# Shaping a minibinder against 4-hydroxybenzoyl-CoA thioesterase

Our target was 4-hydroxybenzoyl-CoA thioesterase from Alphaproteobacteria, with this sequence: MPFKSKYMTRAEWADCDPLGQIFYPNYFRWFDIGTHTLLTAAGIPYEQVIEKYGLAGLPLVDAQASFRGRCRWTDHLEVESFISEFGRKSFTVTHNIWNDSLVAVEGKEIRIWGLFNPEDDTKLKAGEIPQEFKTIFA

The site lay along an exposed strand, flanked by a helix, several loops and another short strand. Against it sat a minibinder of 79 residues.

The starting sequence was: GIEDEADGLEAKRENEELAASMLSLDPALEISVSISRDENGFYEVDFHIRNPKADPDVDEFDVPSADAYEDIFRELAQR

The two are predicted to dock like this:
Amino acid sequence: MPFKSKYMTRAEWADCDPLGQIFYPNYFRWFDIGTHTLLTAAGIPYEQVIEKYGLAGLPLVDAQASFRGRCRWTDHLEVESFISEFGRKSFTVTHNIWNDSLVAVEGKEIRIWGLFNPEDDTKLKAGEIPQEFKTIFA
Amino acid sequence: GIEDEADGLEAKRENEELAASMLSLDPALEISVSISRDENGFYEVDFHIRNPKADPDVDEFDVPSADAYEDIFRELAQR
């Protein structure tokens, strides 16, 4: 029931190791693209979220991936992304990378609603996520 | 799922190499890599990064940069 986005990607030669398998850091790059795609599809691209709510950012504090299948050069992949959970000051984005009919990789990333800290510029403050934002993704 | 144990162990080793590369760039990260077998006999490799200094239930926290993990992934992916 959550709002979901999808984008298609093809593994390029540059995304692969010498054996033609996807070089593992690229899966996390695709998750990041998935998050930006999700926000844009919802009508509030990342930069507009930052500007509208006066944020310093949406930093990652936890990232995980479950590798259930291999992806190779020339595979046609679909990256599906959605916010799967809202905490008070954080939210979890779930990513599924589909290779044909199977989820080859599942990713989960926890991001913080990051406010500027006016008393210490080496730190952020975690802010409460506005209900307006949560409603967009429900 | 991964059907063959040897393929699962190879994937685990590849993730352990990724973990080592990330820790060389940011030794404060906590990274775990594990392999498990589901009820159908397929193998799954799990990779998990956590920053122990970041706690979303605390009003203030040390965040080294908004894009720290992304920068690491981008640097490693360009190899």

Every structure and binding outcome here was predicted by computer, and none was measured.

Let's get our bearings. The binder's second strand paired with target residues V61 to F67, and its third strand ran beside target K123 to A126. Its first helix approached target Y24 and P25, while its second lay over target F28, P59 and L60. Each trial made replacements in the parent, meaning the best design up to that point. Replacements always refer to the binder.

## The paired strands and their surroundings

Trial 1 made L18W/V45H. L18 had rested on target P25 and F28, and V45 shared a backbone hydrogen bond with target F67. The modelled interaction got much weaker, and no reliable pose emerged. Tryptophan may have been too bulky, or histidine may have disturbed the strand pairing.

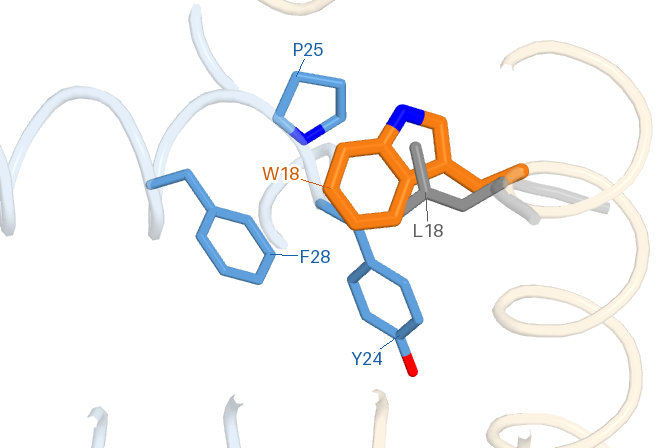
L18W beside target Y24, P25 and F28, with the old side chain gray, the new one orange and target residues blue. These views use one predicted model apiece and draw its polar contacts as dashes; the text follows the consensus of the predictions, so the two can differ.

Trial 2, D46Q/I49K, stayed on the second strand. D46 had hydrogen-bonded to target S66, while I49 met target A63 through both backbone and side chain. The pair was predicted to destabilize the complex severely, leaving the binder's placement uncertain. Burying a charged lysine beside the paired strands was one plausible cause.

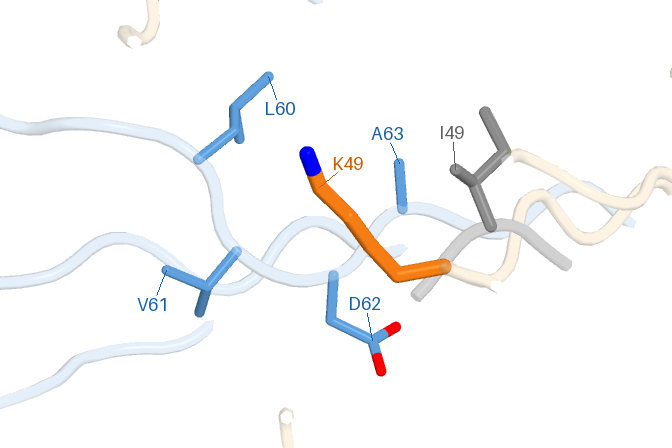
I49K, with the variant laid onto the parent's pose, near target L60, V61, D62 and A63.

Trial 3 changed both ends with I2E/A77F/R79K. The backbone of I2 had bonded to target R68, A77 grazed target F23, P25 and N26, and R79 just reached target F23. The computed interaction became far weaker. Without a trustworthy pose, we can only suspect a cause, such as phenylalanine crowding the target helix.

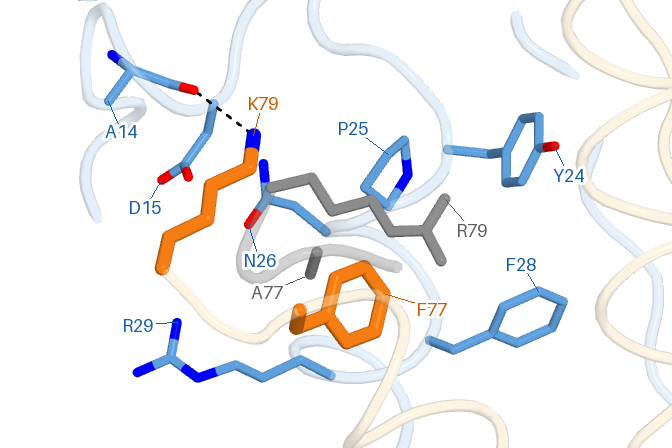
A77F/R79K near target Y24, P25, N26, F28 and R29.

Trial 4 was D7L/F61R. D7 had only brushed target R70, whereas F61 nestled among target I112, L124 and A126 and bonded to the backbone of that leucine. The modelled interaction got weaker. L7 remained peripheral, but R61 held no steady contact, and binder D59 and E60 lost hydrogen bonds to the target. Putting a charge into that hydrophobic patch probably loosened the third strand.

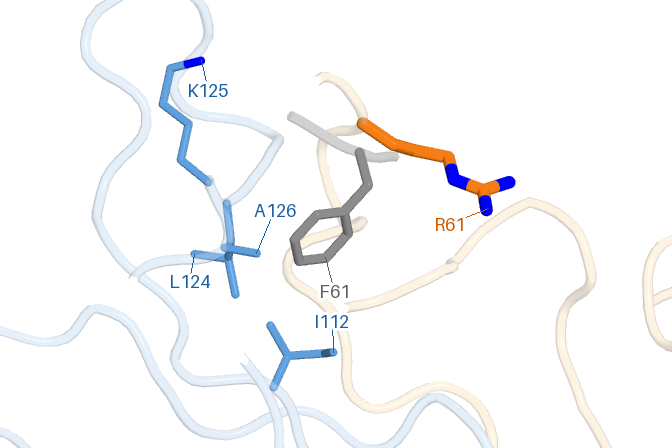
F61R beside target I112, L124, K125 and A126.

In trial 5 we had G1Q/E44D/L76V. G1 had bonded to the backbone of target R68, E44 engaged target S66 and R68, and L76 touched target P25. Predicted stability hardly moved, so the starting design remained the parent. Q1 now lay against target L102, D44 kept the salt bridge to target R68 but lost the serine, and V76 still reached the proline. The shorter side chains apparently preserved enough.

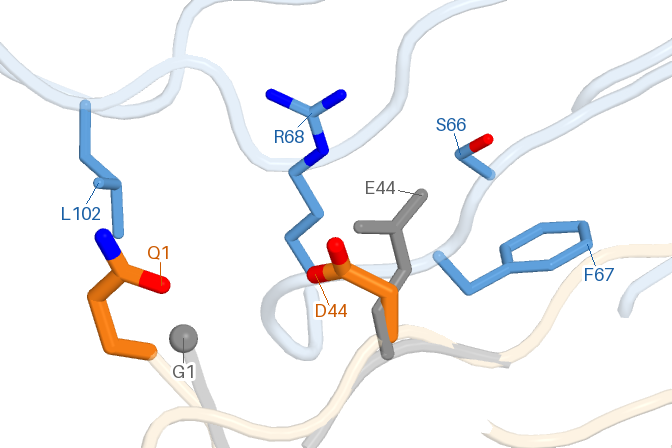
E44D/G1Q with target S66, F67, R68 and L102.

## The helices against the target

Trial 6 made a single replacement, Y69L, where tyrosine had lain against target L60 and V61. This was predicted to stabilize the complex, and it became the parent. Leucine kept both contacts, while binder F73 gained target L60 and A63, and binder F61 gained target P59. The smaller, nonpolar side chain likely let its neighbours settle closer.

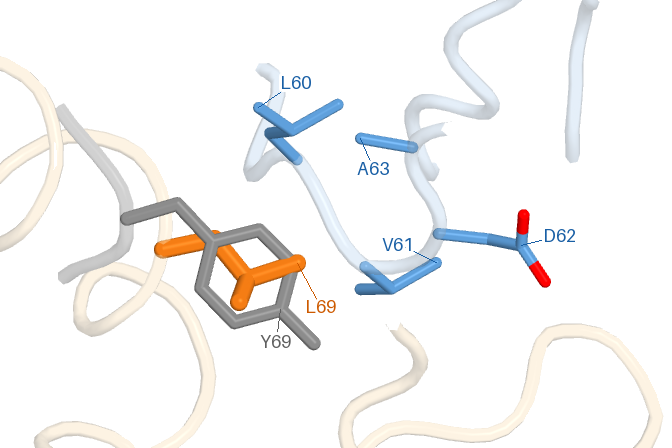
Y69L beside target L60, V61, D62 and A63.

Trial 7, E10Y, replaced a first-helix glutamate that formed a salt bridge with target R70. The modelled interaction stayed about the same, and the parent was kept. Y10 hydrogen-bonded to target D17 and touched target Q21, while binder D7 took over the salt bridge. With hydrogen bonds lost elsewhere, it looked like an even trade.

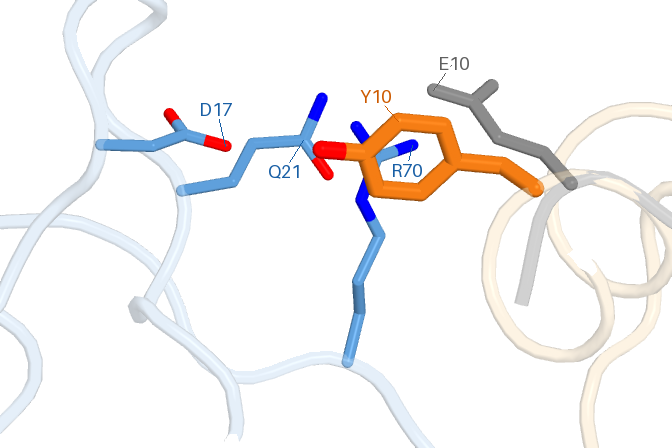
E10Y among target D17, Q21 and R70.

Trial 8 combined V45K/A66S/E70W. V45 had paired with target F67, A66 sat on target P59, and E70 touched target L60 and formed a salt bridge with target R111, close to target D32. A large destabilization was predicted, with no dependable pose. Charge on the strand, polarity against the proline or tryptophan's bulk could each have contributed.

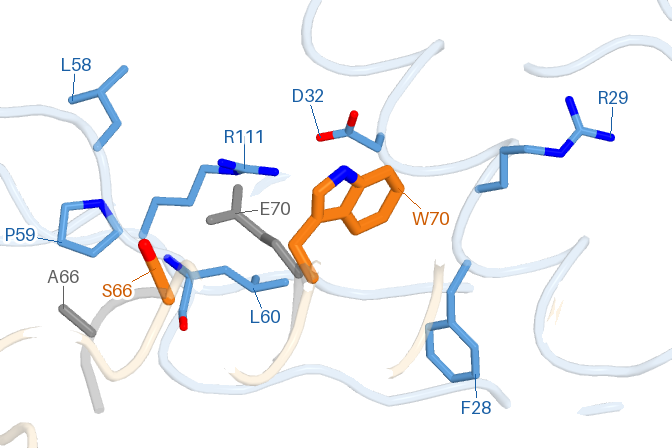
E70W/A66S near target D32, P59, L60 and R111.

Trial 9, E70H/F73Q, changed that same glutamate along with F73, which lay across target F28, L60 and A63. The computed interaction weakened. H70 hydrogen-bonded to target D32 but lacked the salt bridge, and Q73 retained only target F28. Glutamine probably covered this nonpolar surface poorly, although the trial did not separate the replacements.

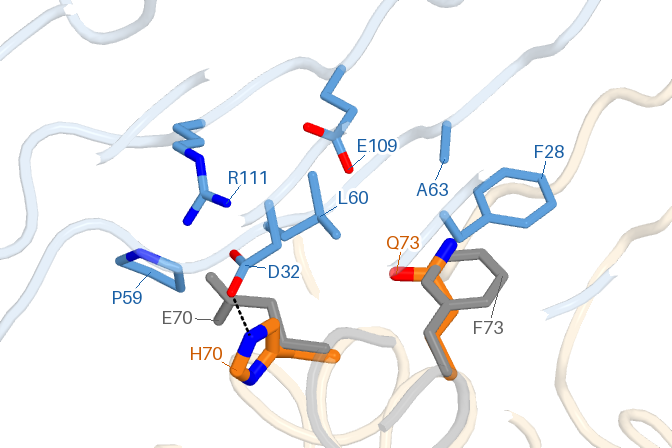
F73Q/E70H with target F28, D32, L60, A63 and R111.

Trial 10 brought I2V/L69S/F73Q. I2 had contacted target R68, while L69 and F73 together covered target F28, L60, V61 and A63. Here the modelled interaction got much weaker. V2 kept its backbone bond, S69 bonded to target D32 but left target V61, and Q73 scarcely reached the target. Making both helix positions polar likely undid much of the hydrophobic core of the interface.

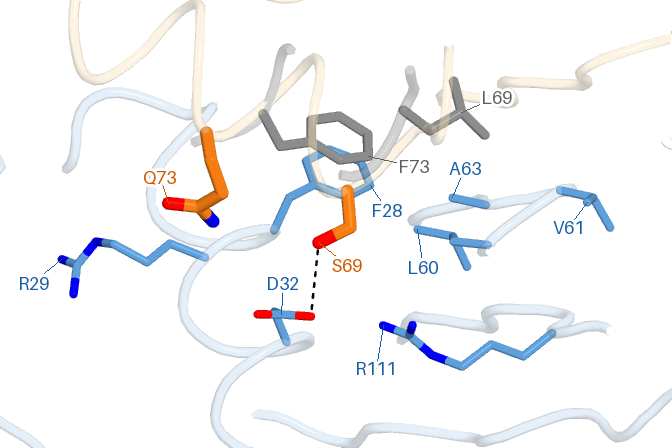
F73Q/L69S near target F28, D32, L60, V61 and A63.

Trial 11 was D7E, at a first-helix position that skimmed target R70. Predicted stability was essentially unchanged, and the parent stayed. Glutamate made the same glancing contact, so the extra length seemed to offer little.

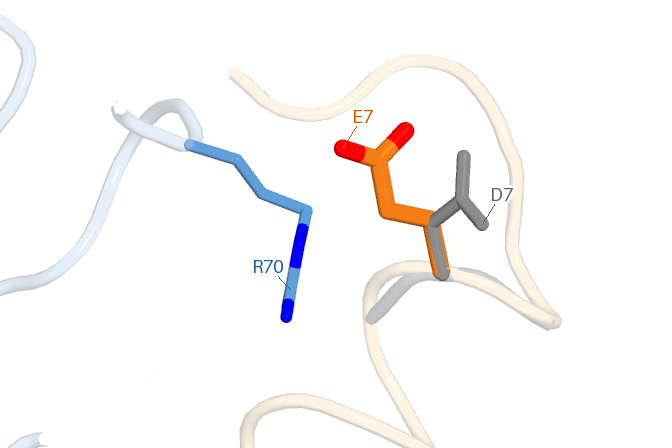
D7E beside target R70.

## The central strand and the rim

Trial 12 made F47I/D59E. F47 had leaned on target F28 and paired with target A65, while D59 held a salt bridge to target K89 and a backbone bond to target A126. The modelled interaction got much stronger, and both replacements were carried forward. I47 kept the strand pairing and now packed against target A65, and E59 retained only the salt bridge. Branched isoleucine suits strands and may have fitted better, but neither replacement was tested alone.

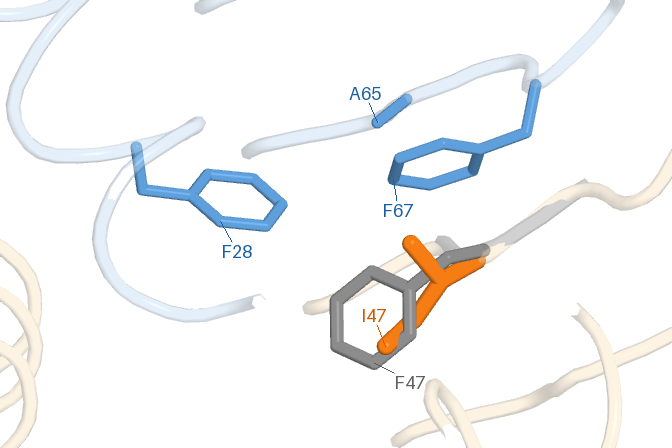
F47I with target F28, A65 and F67.

Trial 13 followed with N15L/I47F/E70Q. N15 had touched target Y24 and F67, I47 target A65, and E70 target L60 and R111. The prediction came out roughly level, leaving the parent in place. L15 kept the same partners, F47 returned to target F28, and Q70 exchanged its salt bridge for a hydrogen bond to target D32. Notice that phenylalanine came back at no net cost. Either the other replacements compensated, or isoleucine was not the main source of the earlier gain.

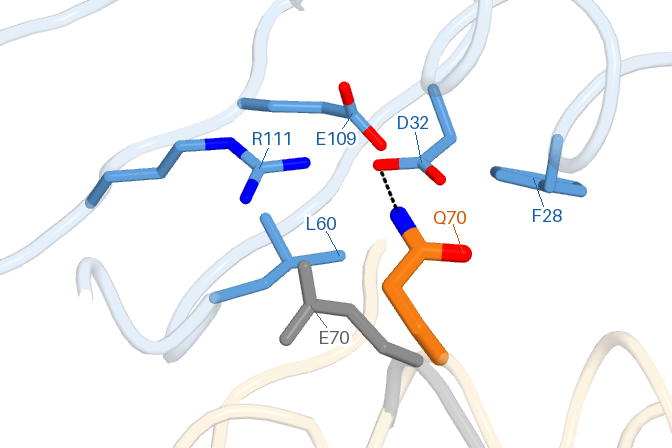
E70Q among target F28, D32, L60, E109 and R111.

Trial 14 involved D62L/L76F/R79E. D62 had lightly touched target T122 and K123, L76 rested on target P25, and R79 grazed target F23. Together they were predicted to destabilize the complex. L62 stayed marginal, F76 still met the proline, and E79 had no lasting contact. The ring may have fitted less well, though the contacts singled out no cause.

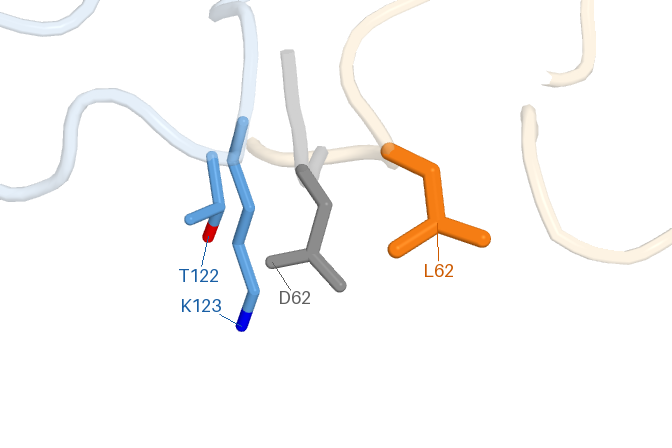
D62L beside target T122 and K123.

Trial 15 changed only the leucine on target P25, through L76M. The modelled interaction became weaker. Methionine still touched the proline, and the small shifts elsewhere did not explain the loss. Since valine had been tolerated in combination, this spot perhaps preferred a compact, branched side chain.

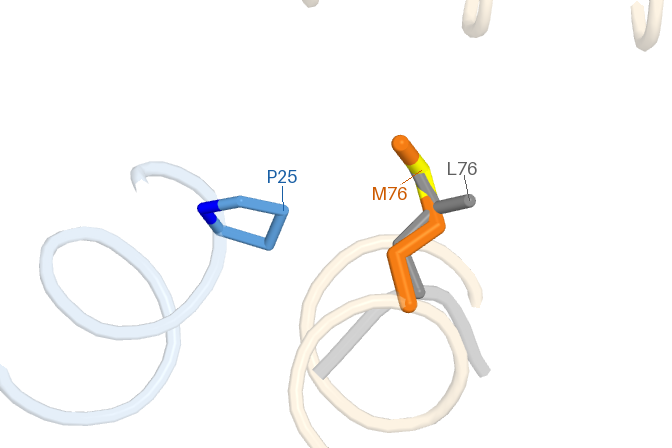
L76M against target P25.

## The second helix and the flanking loops

Trial 16, E70P, replaced the glutamate contacting target L60 and R111. Computed stability was about the same, and the parent was retained. Proline lay against target D32 and L60 without the salt bridge, and binder F73 lost some packing. Proline often strains a helix, but removing a negative charge near target D32 may have offset the costs.

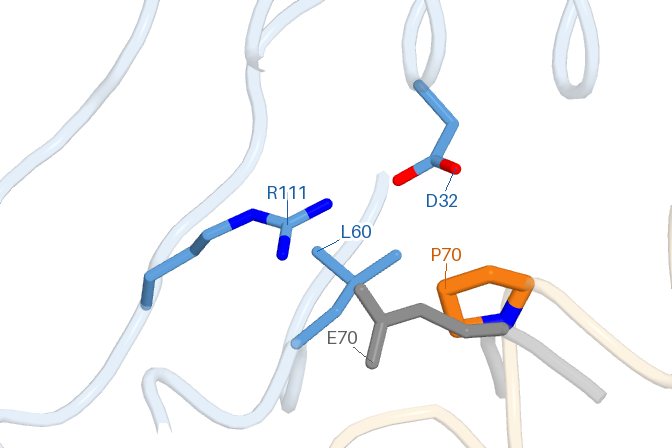
E70P with target D32, L60 and R111.

Trial 17 introduced I49R/A66W/L76I. I49 had touched target F28 and paired with target A63, A66 sat on target P59, and L76 on target P25. The set was predicted to destabilize the complex greatly, and no convincing pose remained. As with lysine earlier, a charge at binder position 49 was a suspect, as was tryptophan in an alanine's space.

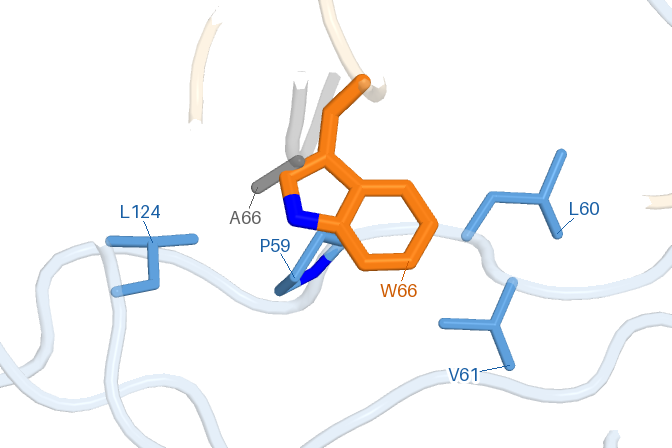
A66W near target P59, L60, V61 and L124.

Trial 18 made A11M/E44V/D67Y. A11 had only brushed target Y24, E44 touched target S66 and formed a salt bridge with target R68, and D67 hardly reached target P59. The modelled interaction got stronger, and all three were kept. M11 reached target F67 and R70, V44 rested on target R68, and Y67 covered target P59. Binder E14 also gained bonds to target Y24 and R70. Added packing at the rim plausibly outweighed the lost salt bridge, though no single replacement could be credited.

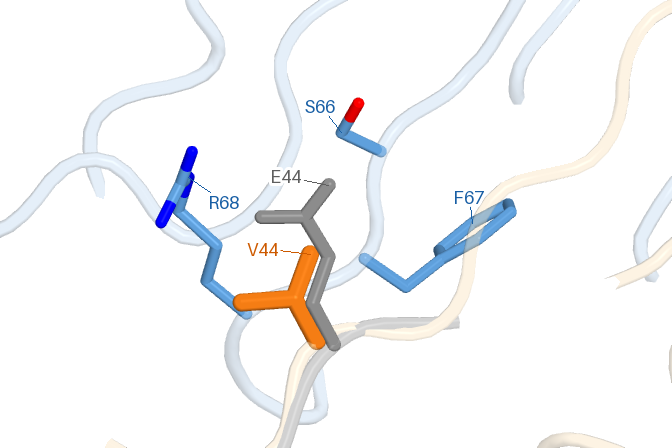
E44V beside target S66, F67 and R68.

## The interface as a whole

The best design came from trial 18 and carried A11M/E44V/F47I/D59E/D67Y/Y69L. Its modelled interaction was far stronger than that of the start.

Its sequence was: GIEDEADGLEMKRENEELAASMLSLDPALEISVSISRDENGFYVVDIHIRNPKADPDVEEFDVPSAYALEDIFRELAQR

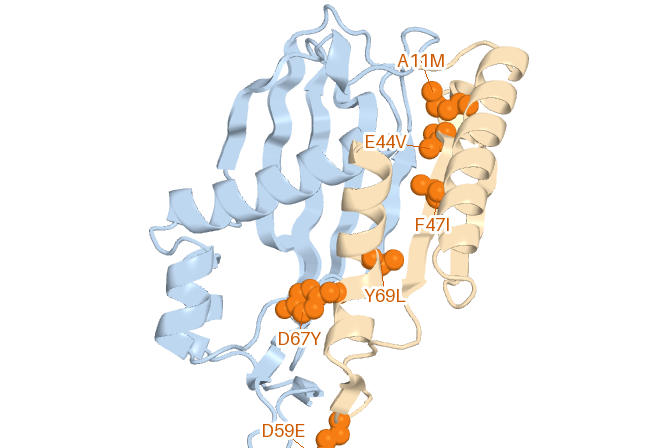
The whole final complex, with the target pale blue, the binder pale orange and side chains that differ from the start as orange spheres.

So what did this target want? The predictions favored a binder strand, positions 45 to 51, paired with the backbone of target V61 to F67, with nonpolar side chains at 45, 47 and 49. Beside it, they favored leucine over tyrosine at binder position 69, and phenylalanine at 73 to cover target F28, L60 and A63. Binder F61 supplied another hydrophobic anchor on target I112, L124 and A126.

Around that core, the favored designs kept a small alanine at binder position 66 and leucine at 76. Isoleucine at 47 with glutamate at 59 helped as a pair, as did methionine at 11, valine at 44 and tyrosine at 67 as a group. Individual salt bridges from binder positions 10, 44 and 70 appeared negotiable.

The predictions argued against methionine at binder position 76. From combined replacements, they also cautioned against positive charge at 45, 49 or 61, polar side chains at 69 and 73, and bulky rings at 18, 66, 70 or 77.